# A nanobody against an acidic surface of a viral tail protein

Exposed carboxylates and backbone polar groups are well served by water, so a binder that covers them must offer partners in exchange. This was the problem posed by a tail protein from a viral metagenome, at a site of strands and loops where acidic and aromatic residues lay side by side. All structures here were computed, and each effect on binding came from calculation rather than experiment.

Target sequence: MANYDVTKGAGAIAELDFNRMFCARIPIVVADIIASDATLTAAGKIAASDVIRLWDVPAMTVLYPCFAFLKIVTAGTAGGTVNVGIAGSTEMFSGVSIATANVIHSVEDSATWGTDNYGGYEFESTDTIDITFVADETVGSFILFIPGCTSD

Starting nanobody: QVQLQESGGGLVQAGGSLRLSCAASRSIAYVRSRNWYRQPPGMQRELVATIDRYDDTDYADSVKGRFTISRDRARNTVYLQMNSLKPEDTGVYYCNANGYDYKYGGYKDYWGQGTQVTVSS

Folding the sequences together gives this model.
Amino acid sequence: MANYDVTKGAGAIAELDFNRMFCARIPIVVADIIASDATLTAAGKIAASDVIRLWDVPAMTVLYPCFAFLKIVTAGTAGGTVNVGIAGSTEMFSGVSIATANVIHSVEDSATWGTDNYGGYEFESTDTIDITFVADETVGSFILFIPGCTSD
Amino acid sequence: QVQLQESGGGLVQAGGSLRLSCAASRSIAYVRSRNWYRQPPGMQRELVATIDRYDDTDYADSVKGRFTISRDRARNTVYLQMNSLKPEDTGVYYCNANGYDYKYGGYKDYWGQGTQVTVSS
């Protein structure tokens, strides 16, 4: 077996492009979400099973949901949990507690992505990253972090 | 779970036009291709048009110059514009996507349920 070296431009030239890599930082402030929508304002809460669309991910974006993490800045209600995923699903977090401030949840603690498939997710089309509140919520603030890059 | 839904089929006279749409219920990971197939009466399903991840297209010889596949990434929808229709274009048209499915653990074909196109002479 032989090694071949093309590091000096003999058919390939690697380029560093720091503007393609990113980590999306998505603040989630329950009170601000309630205030932002007339239906939620009238109810005074985010109701159980409500889905909040946080971010329209552009087409041809690669996200790495397997490395996402959720920081609980201020607690939600006691026993409160959320799901986080694509288009209202649970791929990043399924039933993760929001009840304790100053906790960081990592996706490694959720088996949503299966053991062999922690790769990226390339969006063919624009779609949403959503958080679903399992119980009624009136309080709490969180930050969702999702690493990614552009693939175009 | 990804669902594909075709629309826009119907009855049209020869020489007419139809535009088929295929809406996906969510963005599919690592799409290799979006495709249109058709199944003429009493025949096997055949590939009609394909569009790859880079918007490069290819067509069956029988439809070249008459059919155009396109994609609207904002609406998660693929179209088939069918012009100068002939009676031999009659059949059930199926949309198809080939992409990565994390629950399956590999690349998978997603199929719509089909829409009937009938071209009368």

Residues are numbered sequentially along each chain, without an antibody numbering scheme. Each variant was made from the incumbent, the best design up to that point.

## 1. p.Ser27Leu and p.Tyr100Asn

Ser27, in the binder's CDR1 loop, hydrogen-bonded through its hydroxyl to the backbone of target Glu124 and Ser125, and through its backbone to Tyr121 and Asp127. Tyr100, in CDR3, had no stable contact. The edits yielded a binder predicted to grip far less firmly than the incumbent, with no reliable pose. Leucine's bulk and missing hydroxyl were plausible causes, although the edits were not separated.

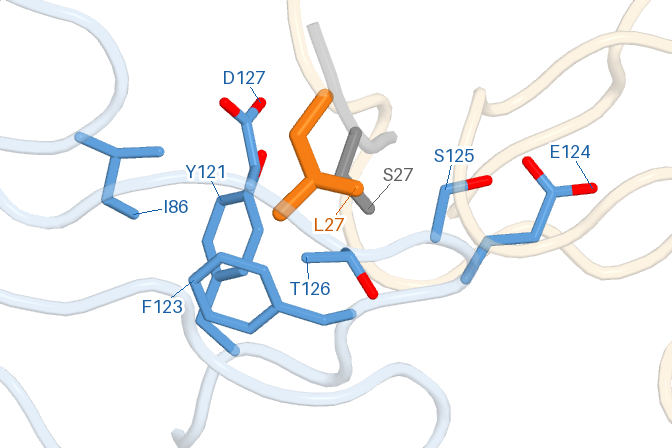
The p.Ser27Leu edit, overlaid on the incumbent's pose near target Tyr121, Glu124, Ser125 and Asp127, with the old side chain gray, the new orange and the target blue. Dashes in these pictures mark polar contacts in a single prediction; only those that persist from model to model count as bonds in the text.

## 2. p.Ile28Asn

Ile28 of CDR1 only grazed target Tyr121, Glu122 and Glu124. With asparagine there, predicted binding weakened greatly, and the binder could not be placed with confidence. Such faint contacts did not explain the loss; the hydrophobic side chain may have supported the loop itself.

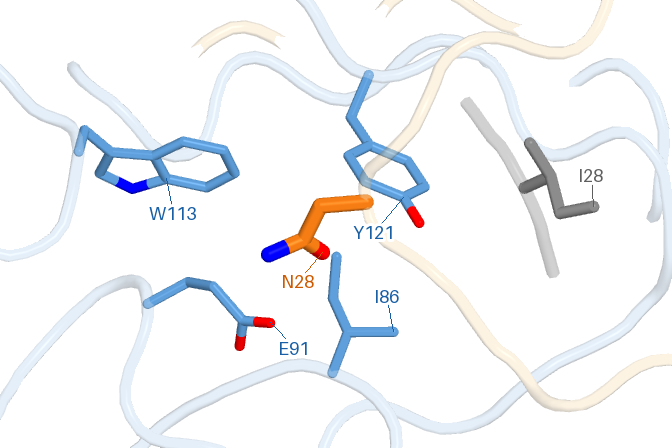
The p.Ile28Asn edit, overlaid on the incumbent's pose near target Ile86, Glu91 and Tyr121.

## 3. p.Ile28Thr

Threonine replaced the same lightly touching isoleucine, preserving its β-branch. The edit appeared highly detrimental to predicted binding and left the pose uncertain. Branching alone was apparently insufficient in a smaller, polar side chain.

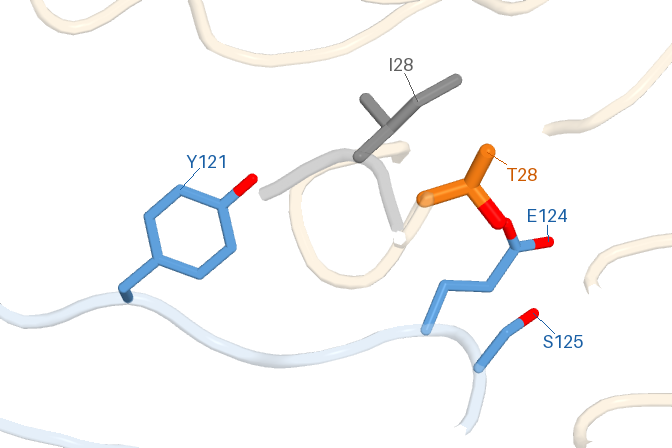
The p.Ile28Thr edit, overlaid on the incumbent's pose near target Tyr121, Glu124 and Ser125.

## 4. p.Ile28Leu and p.Tyr30Ser

Ile28 changed together with CDR1 Tyr30, which lay against target Gly120, Tyr121 and Glu122 and hydrogen-bonded to the backbone of Gly120 and Glu122. The resulting binder was expected to hold far less firmly, and no credible complex emerged. Leucine's different branching or serine's short reach could have been responsible.

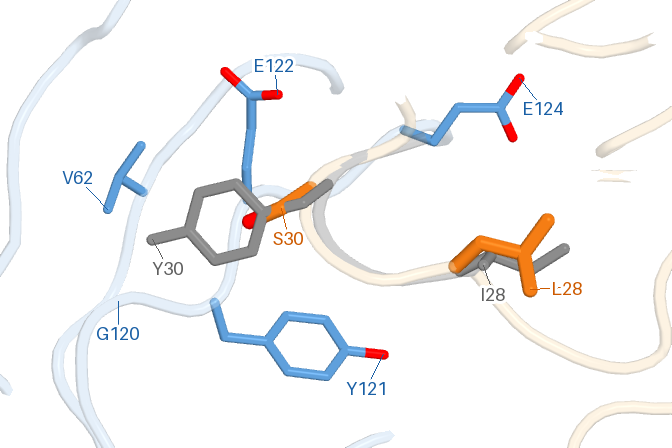
The p.Ile28Leu and p.Tyr30Ser edits, with target Gly120, Tyr121, Glu122 and Glu124.

## 5. p.Ser27Pro and p.Arg34Gly

These edits replaced the hydrogen-bonding Ser27 and CDR1 Arg34, which formed a salt bridge with target Glu124. With both, modelled binding fell sharply, leaving no dependable pose. Proline lacks a hydroxyl and a backbone NH, and glycine offers no charge, so either might have sufficed.

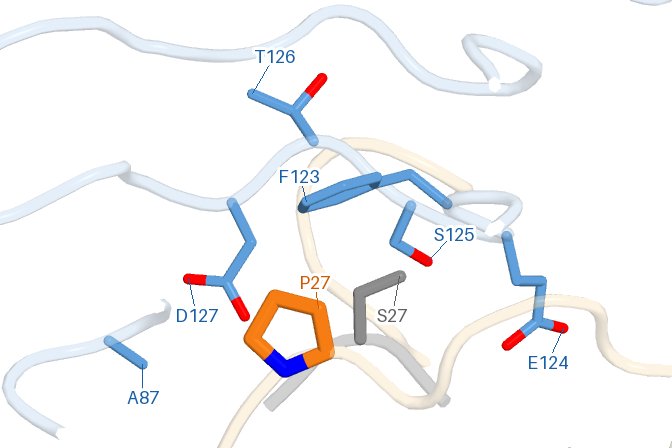
The p.Ser27Pro edit, overlaid on the incumbent's pose near target Glu124, Ser125 and Asp127.

## 6. p.Arg26Lys

Arg26 of CDR1 rested on target Ile86 and paired with Glu91. The edit appeared beneficial to predicted binding, and the variant became the incumbent.

Lys26 kept both contacts and added packing on Ala87, a hydrogen bond to Ser89 and a salt bridge to Asp116. Binder Ile28 gained a backbone hydrogen bond with target Glu124, while binder Tyr30 lost its bond to Gly120. The compact ammonium group probably fitted this polar corner better than the broad guanidinium.

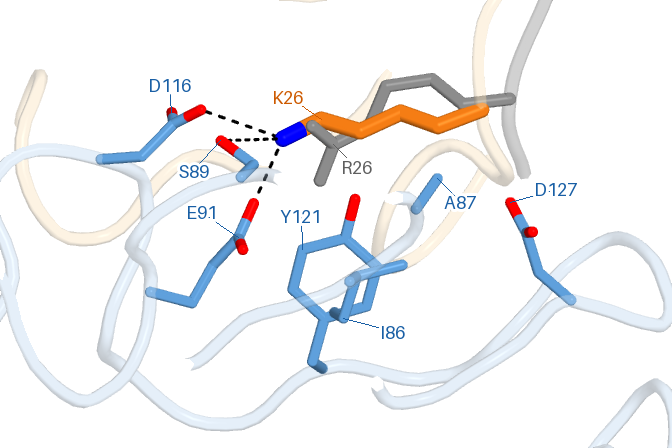
The p.Arg26Lys edit, with target Ile86, Ala87, Ser89, Glu91 and Asp116.

## 7. p.Ala29Asn and p.Tyr30Gln

In CDR1, Ala29 touched target Tyr121, while Tyr30 covered Gly120 through Glu122 and shared a backbone hydrogen bond with Glu122. The edits yielded a binder predicted to grip more firmly, and both were carried forward.

Asn29 still touched Tyr121 and now bonded to the backbone of Glu122. Gln30 gave up the ring's packing, kept the backbone pairing and bonded to the Gly120 backbone. CDR3 lost contacts with target Asn117 but gained a bond to Gly120. Amides seemed well matched to exposed main chain, though neither edit could be credited alone.

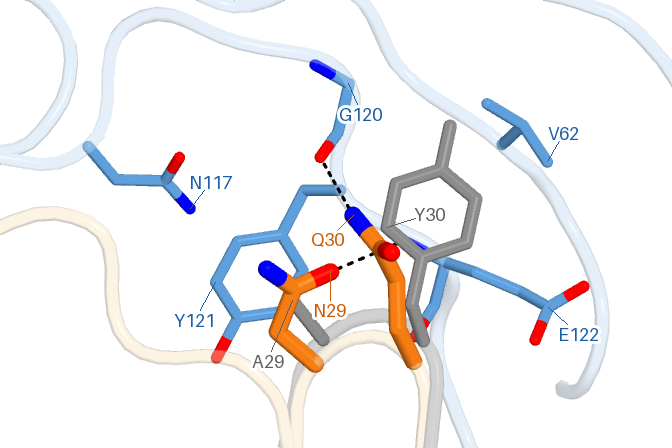
The p.Ala29Asn and p.Tyr30Gln edits, with target Gly120, Tyr121 and Glu122.

## 8. p.Ile28Met and p.Asn29Ser

Ile28 now paired through its backbone with target Glu124, and Asn29 engaged Tyr121 and Glu122. With these edits, computed binding weakened greatly, and no trustworthy pose remained. Flexible methionine may have braced the loop poorly, or serine may have fallen short of Glu122.

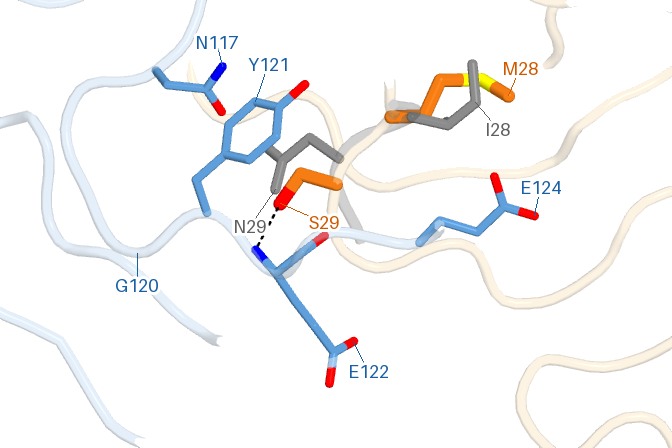
The p.Ile28Met and p.Asn29Ser edits, with target Tyr121, Glu122 and Glu124.

## 9. p.Arg34Lys

Arg34 packed against target Glu124 and balanced its charge. Lysine appeared detrimental to predicted binding, and the incumbent stayed.

The salt bridge survived, and binder Arg73 formed another with Glu124. However, binder Ile28 lost its backbone bond to that glutamate, Arg71 its packing on it, and Ser27 its contact with target Phe123. Arginine's reach and multiple donors may have organized the neighborhood in a way that charge alone could not.

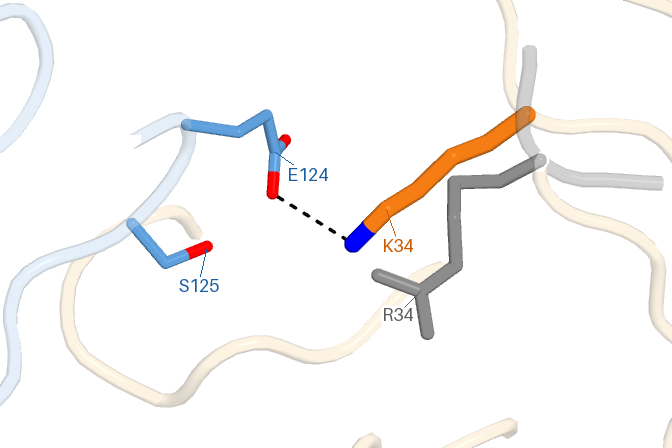
The p.Arg34Lys edit, with target Glu124 and Ser125.

## 10. p.Asn29His

Asn29 lay against target Tyr121 while bonding to the Glu122 backbone. Histidine yielded a binder expected to grip far less firmly, with no well-defined pose. Since alanine and asparagine had both been accommodated, the ring was probably too large or wrongly oriented.

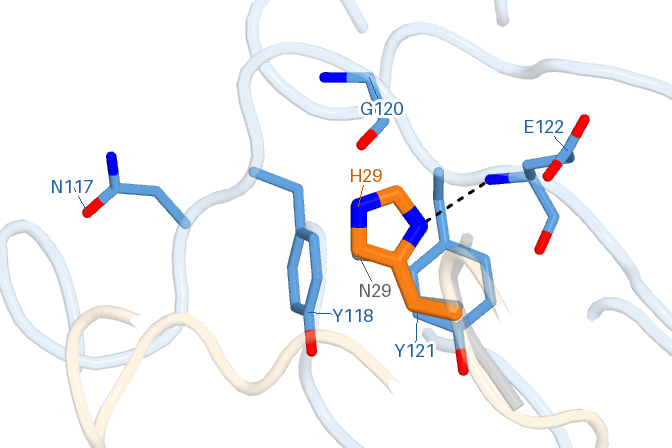
The p.Asn29His edit, with target Gly120, Tyr121 and Glu122.

## 11. p.Lys26Arg and p.Ser27Asp

Lys26 contacted target Ala87 and Glu91, and Ser27 sat against Phe123, Ser125 and Asp127. With these edits, predicted binding dropped steeply, and the placement became unreliable. Arg26 had supported a pose in the starting design, so suspicion fell mainly on Asp27, which would bring negative charge beside target Asp127.

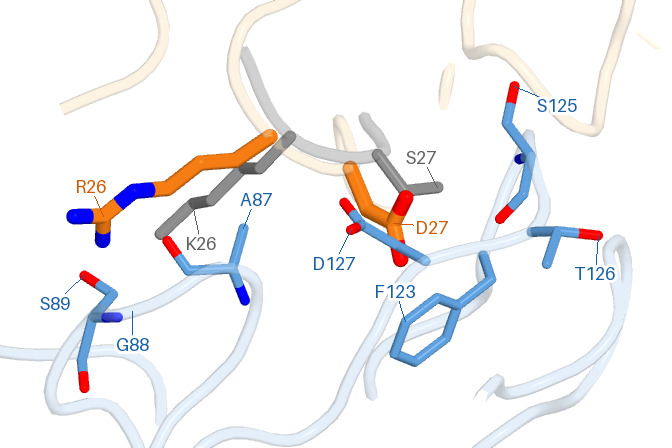
The p.Lys26Arg and p.Ser27Asp edits, overlaid on the incumbent's pose near target Ala87, Ser125 and Asp127.

## 12. p.Tyr102Asn

Tyr102 of CDR3 lay over target Gly119 and Gly120 and bonded to the latter's backbone. The edit appeared largely inconsequential for predicted binding and was not retained. Asn102 touched Asp116 and Asn117 instead, suggesting that this part of the interface accepted alternative contacts.

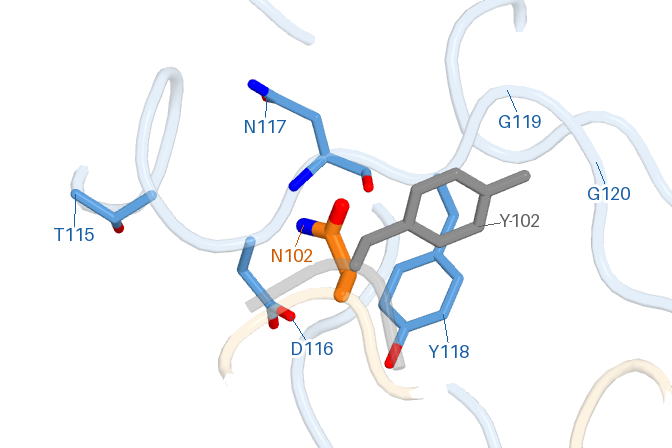
The p.Tyr102Asn edit, with target Asp116, Asn117, Gly119 and Gly120.

## 13. p.Arg34Gly and p.Tyr102Phe

These edits altered Arg34, the partner of target Glu124, and Tyr102, the partner of Gly120. They yielded a binder computed to hold far less firmly, without a convincing pose. Position 102 had tolerated asparagine, whereas even lysine had been costly at 34, making the lost arginine the likelier cause.

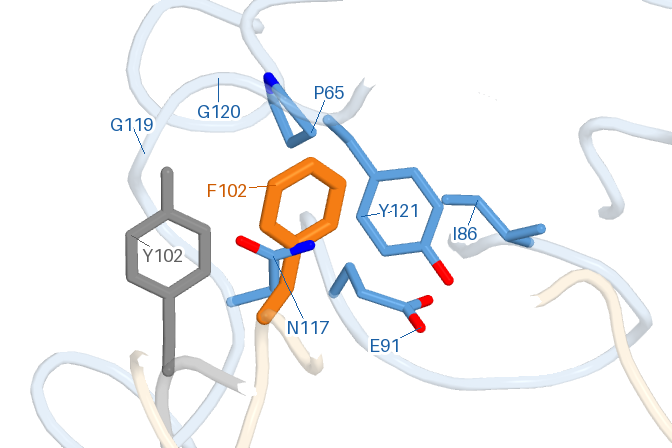
The p.Tyr102Phe edit, overlaid on the incumbent's pose near target Asn117, Gly119 and Gly120.

## 14. p.Ser27Thr and p.Arg53Lys

Ser27 hydrogen-bonded to target Tyr121, Glu124, Ser125 and Asp127, while Arg53 of CDR2 formed a salt bridge with Glu122. With both edits, predicted binding improved, and the variant became the incumbent.

Thr27 preserved those hydrogen bonds and added packing against Tyr121; Lys53 maintained the salt bridge. Threonine's methyl group offered a plausible explanation, but its contribution was not isolated.

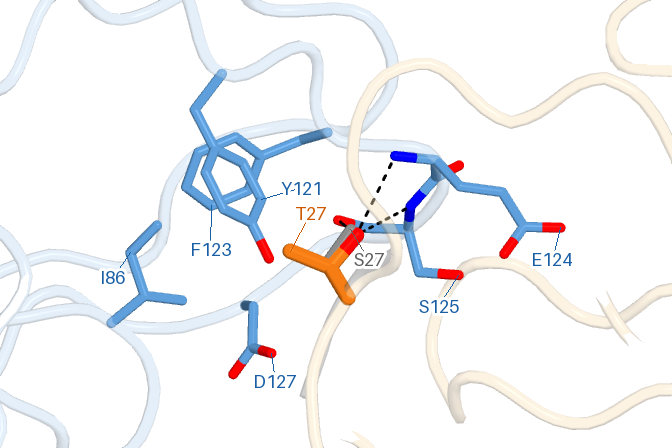
The p.Ser27Thr edit, with target Tyr121, Phe123, Glu124, Ser125 and Asp127.

## 15. p.Ile28Val and p.Arg32Glu

Ile28 bonded to target Glu124 through its backbone, and CDR1 Arg32 had no lasting contact. The pair appeared to leave predicted binding about unchanged and was not adopted.

Val28 kept the backbone bond, and Glu32 likewise made no stable contact. Valine resembles threonine in shape but is nonpolar, suggesting that position 28 needed hydrophobicity, perhaps together with β-branching.

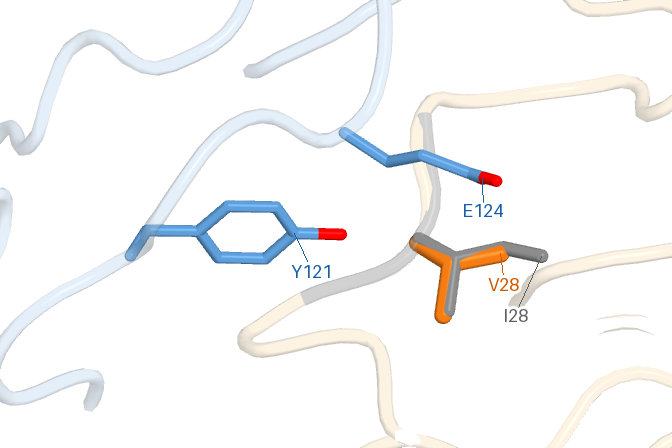
The p.Ile28Val edit, with target Tyr121 and Glu124.

## The resulting design and what the target favored

Variant 14 was the best overall, carrying p.Arg26Lys, p.Ser27Thr, p.Ala29Asn, p.Tyr30Gln and p.Arg53Lys. Its interface was modelled with confidence, and its predicted binding was far better than that of the start.

Final nanobody: QVQLQESGGGLVQAGGSLRLSCAASKTINQVRSRNWYRQPPGMQRELVATIDKYDDTDYADSVKGRFTISRDRARNTVYLQMNSLKPEDTGVYYCNANGYDYKYGGYKDYWGQGTQVTVSS

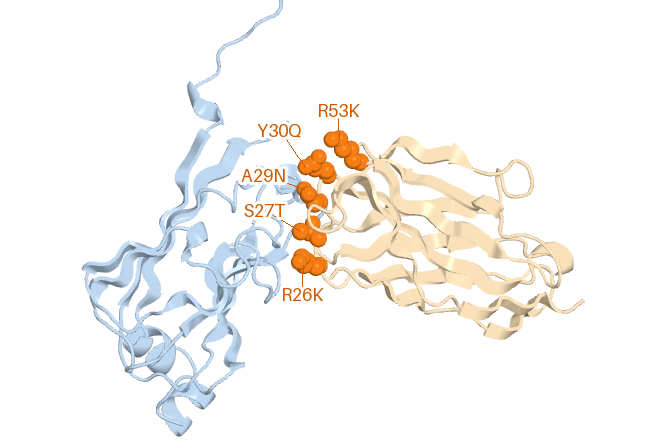
The final complex, with the target pale blue, the binder pale orange and side chains differing from the start as orange spheres.

The predictions favored a CDR1 that followed the target from Gly120 to Asp127, satisfying its backbone, with positive charges facing the glutamates. On the binder, this meant lysine at 26 for Glu91, arginine at 34 for Glu124, and a basic residue at 53 for Glu122. It also meant a small hydroxyl-bearing residue at 27, isoleucine or valine at 28, and amides at 29 and 30, favored as a pair. Framework Arg71, Arg73 and Asn76 contacted the target's Glu124 to Thr126 stretch but were never varied, while positions 32 and 102 seemed more permissive.

The predictions argued against polar residues at binder position 28, histidine at 29 and replacement of Arg34. On the weaker evidence of paired edits, they also disfavored leucine, proline or aspartate at 27, leucine or methionine at 28, and serine at 29 or 30.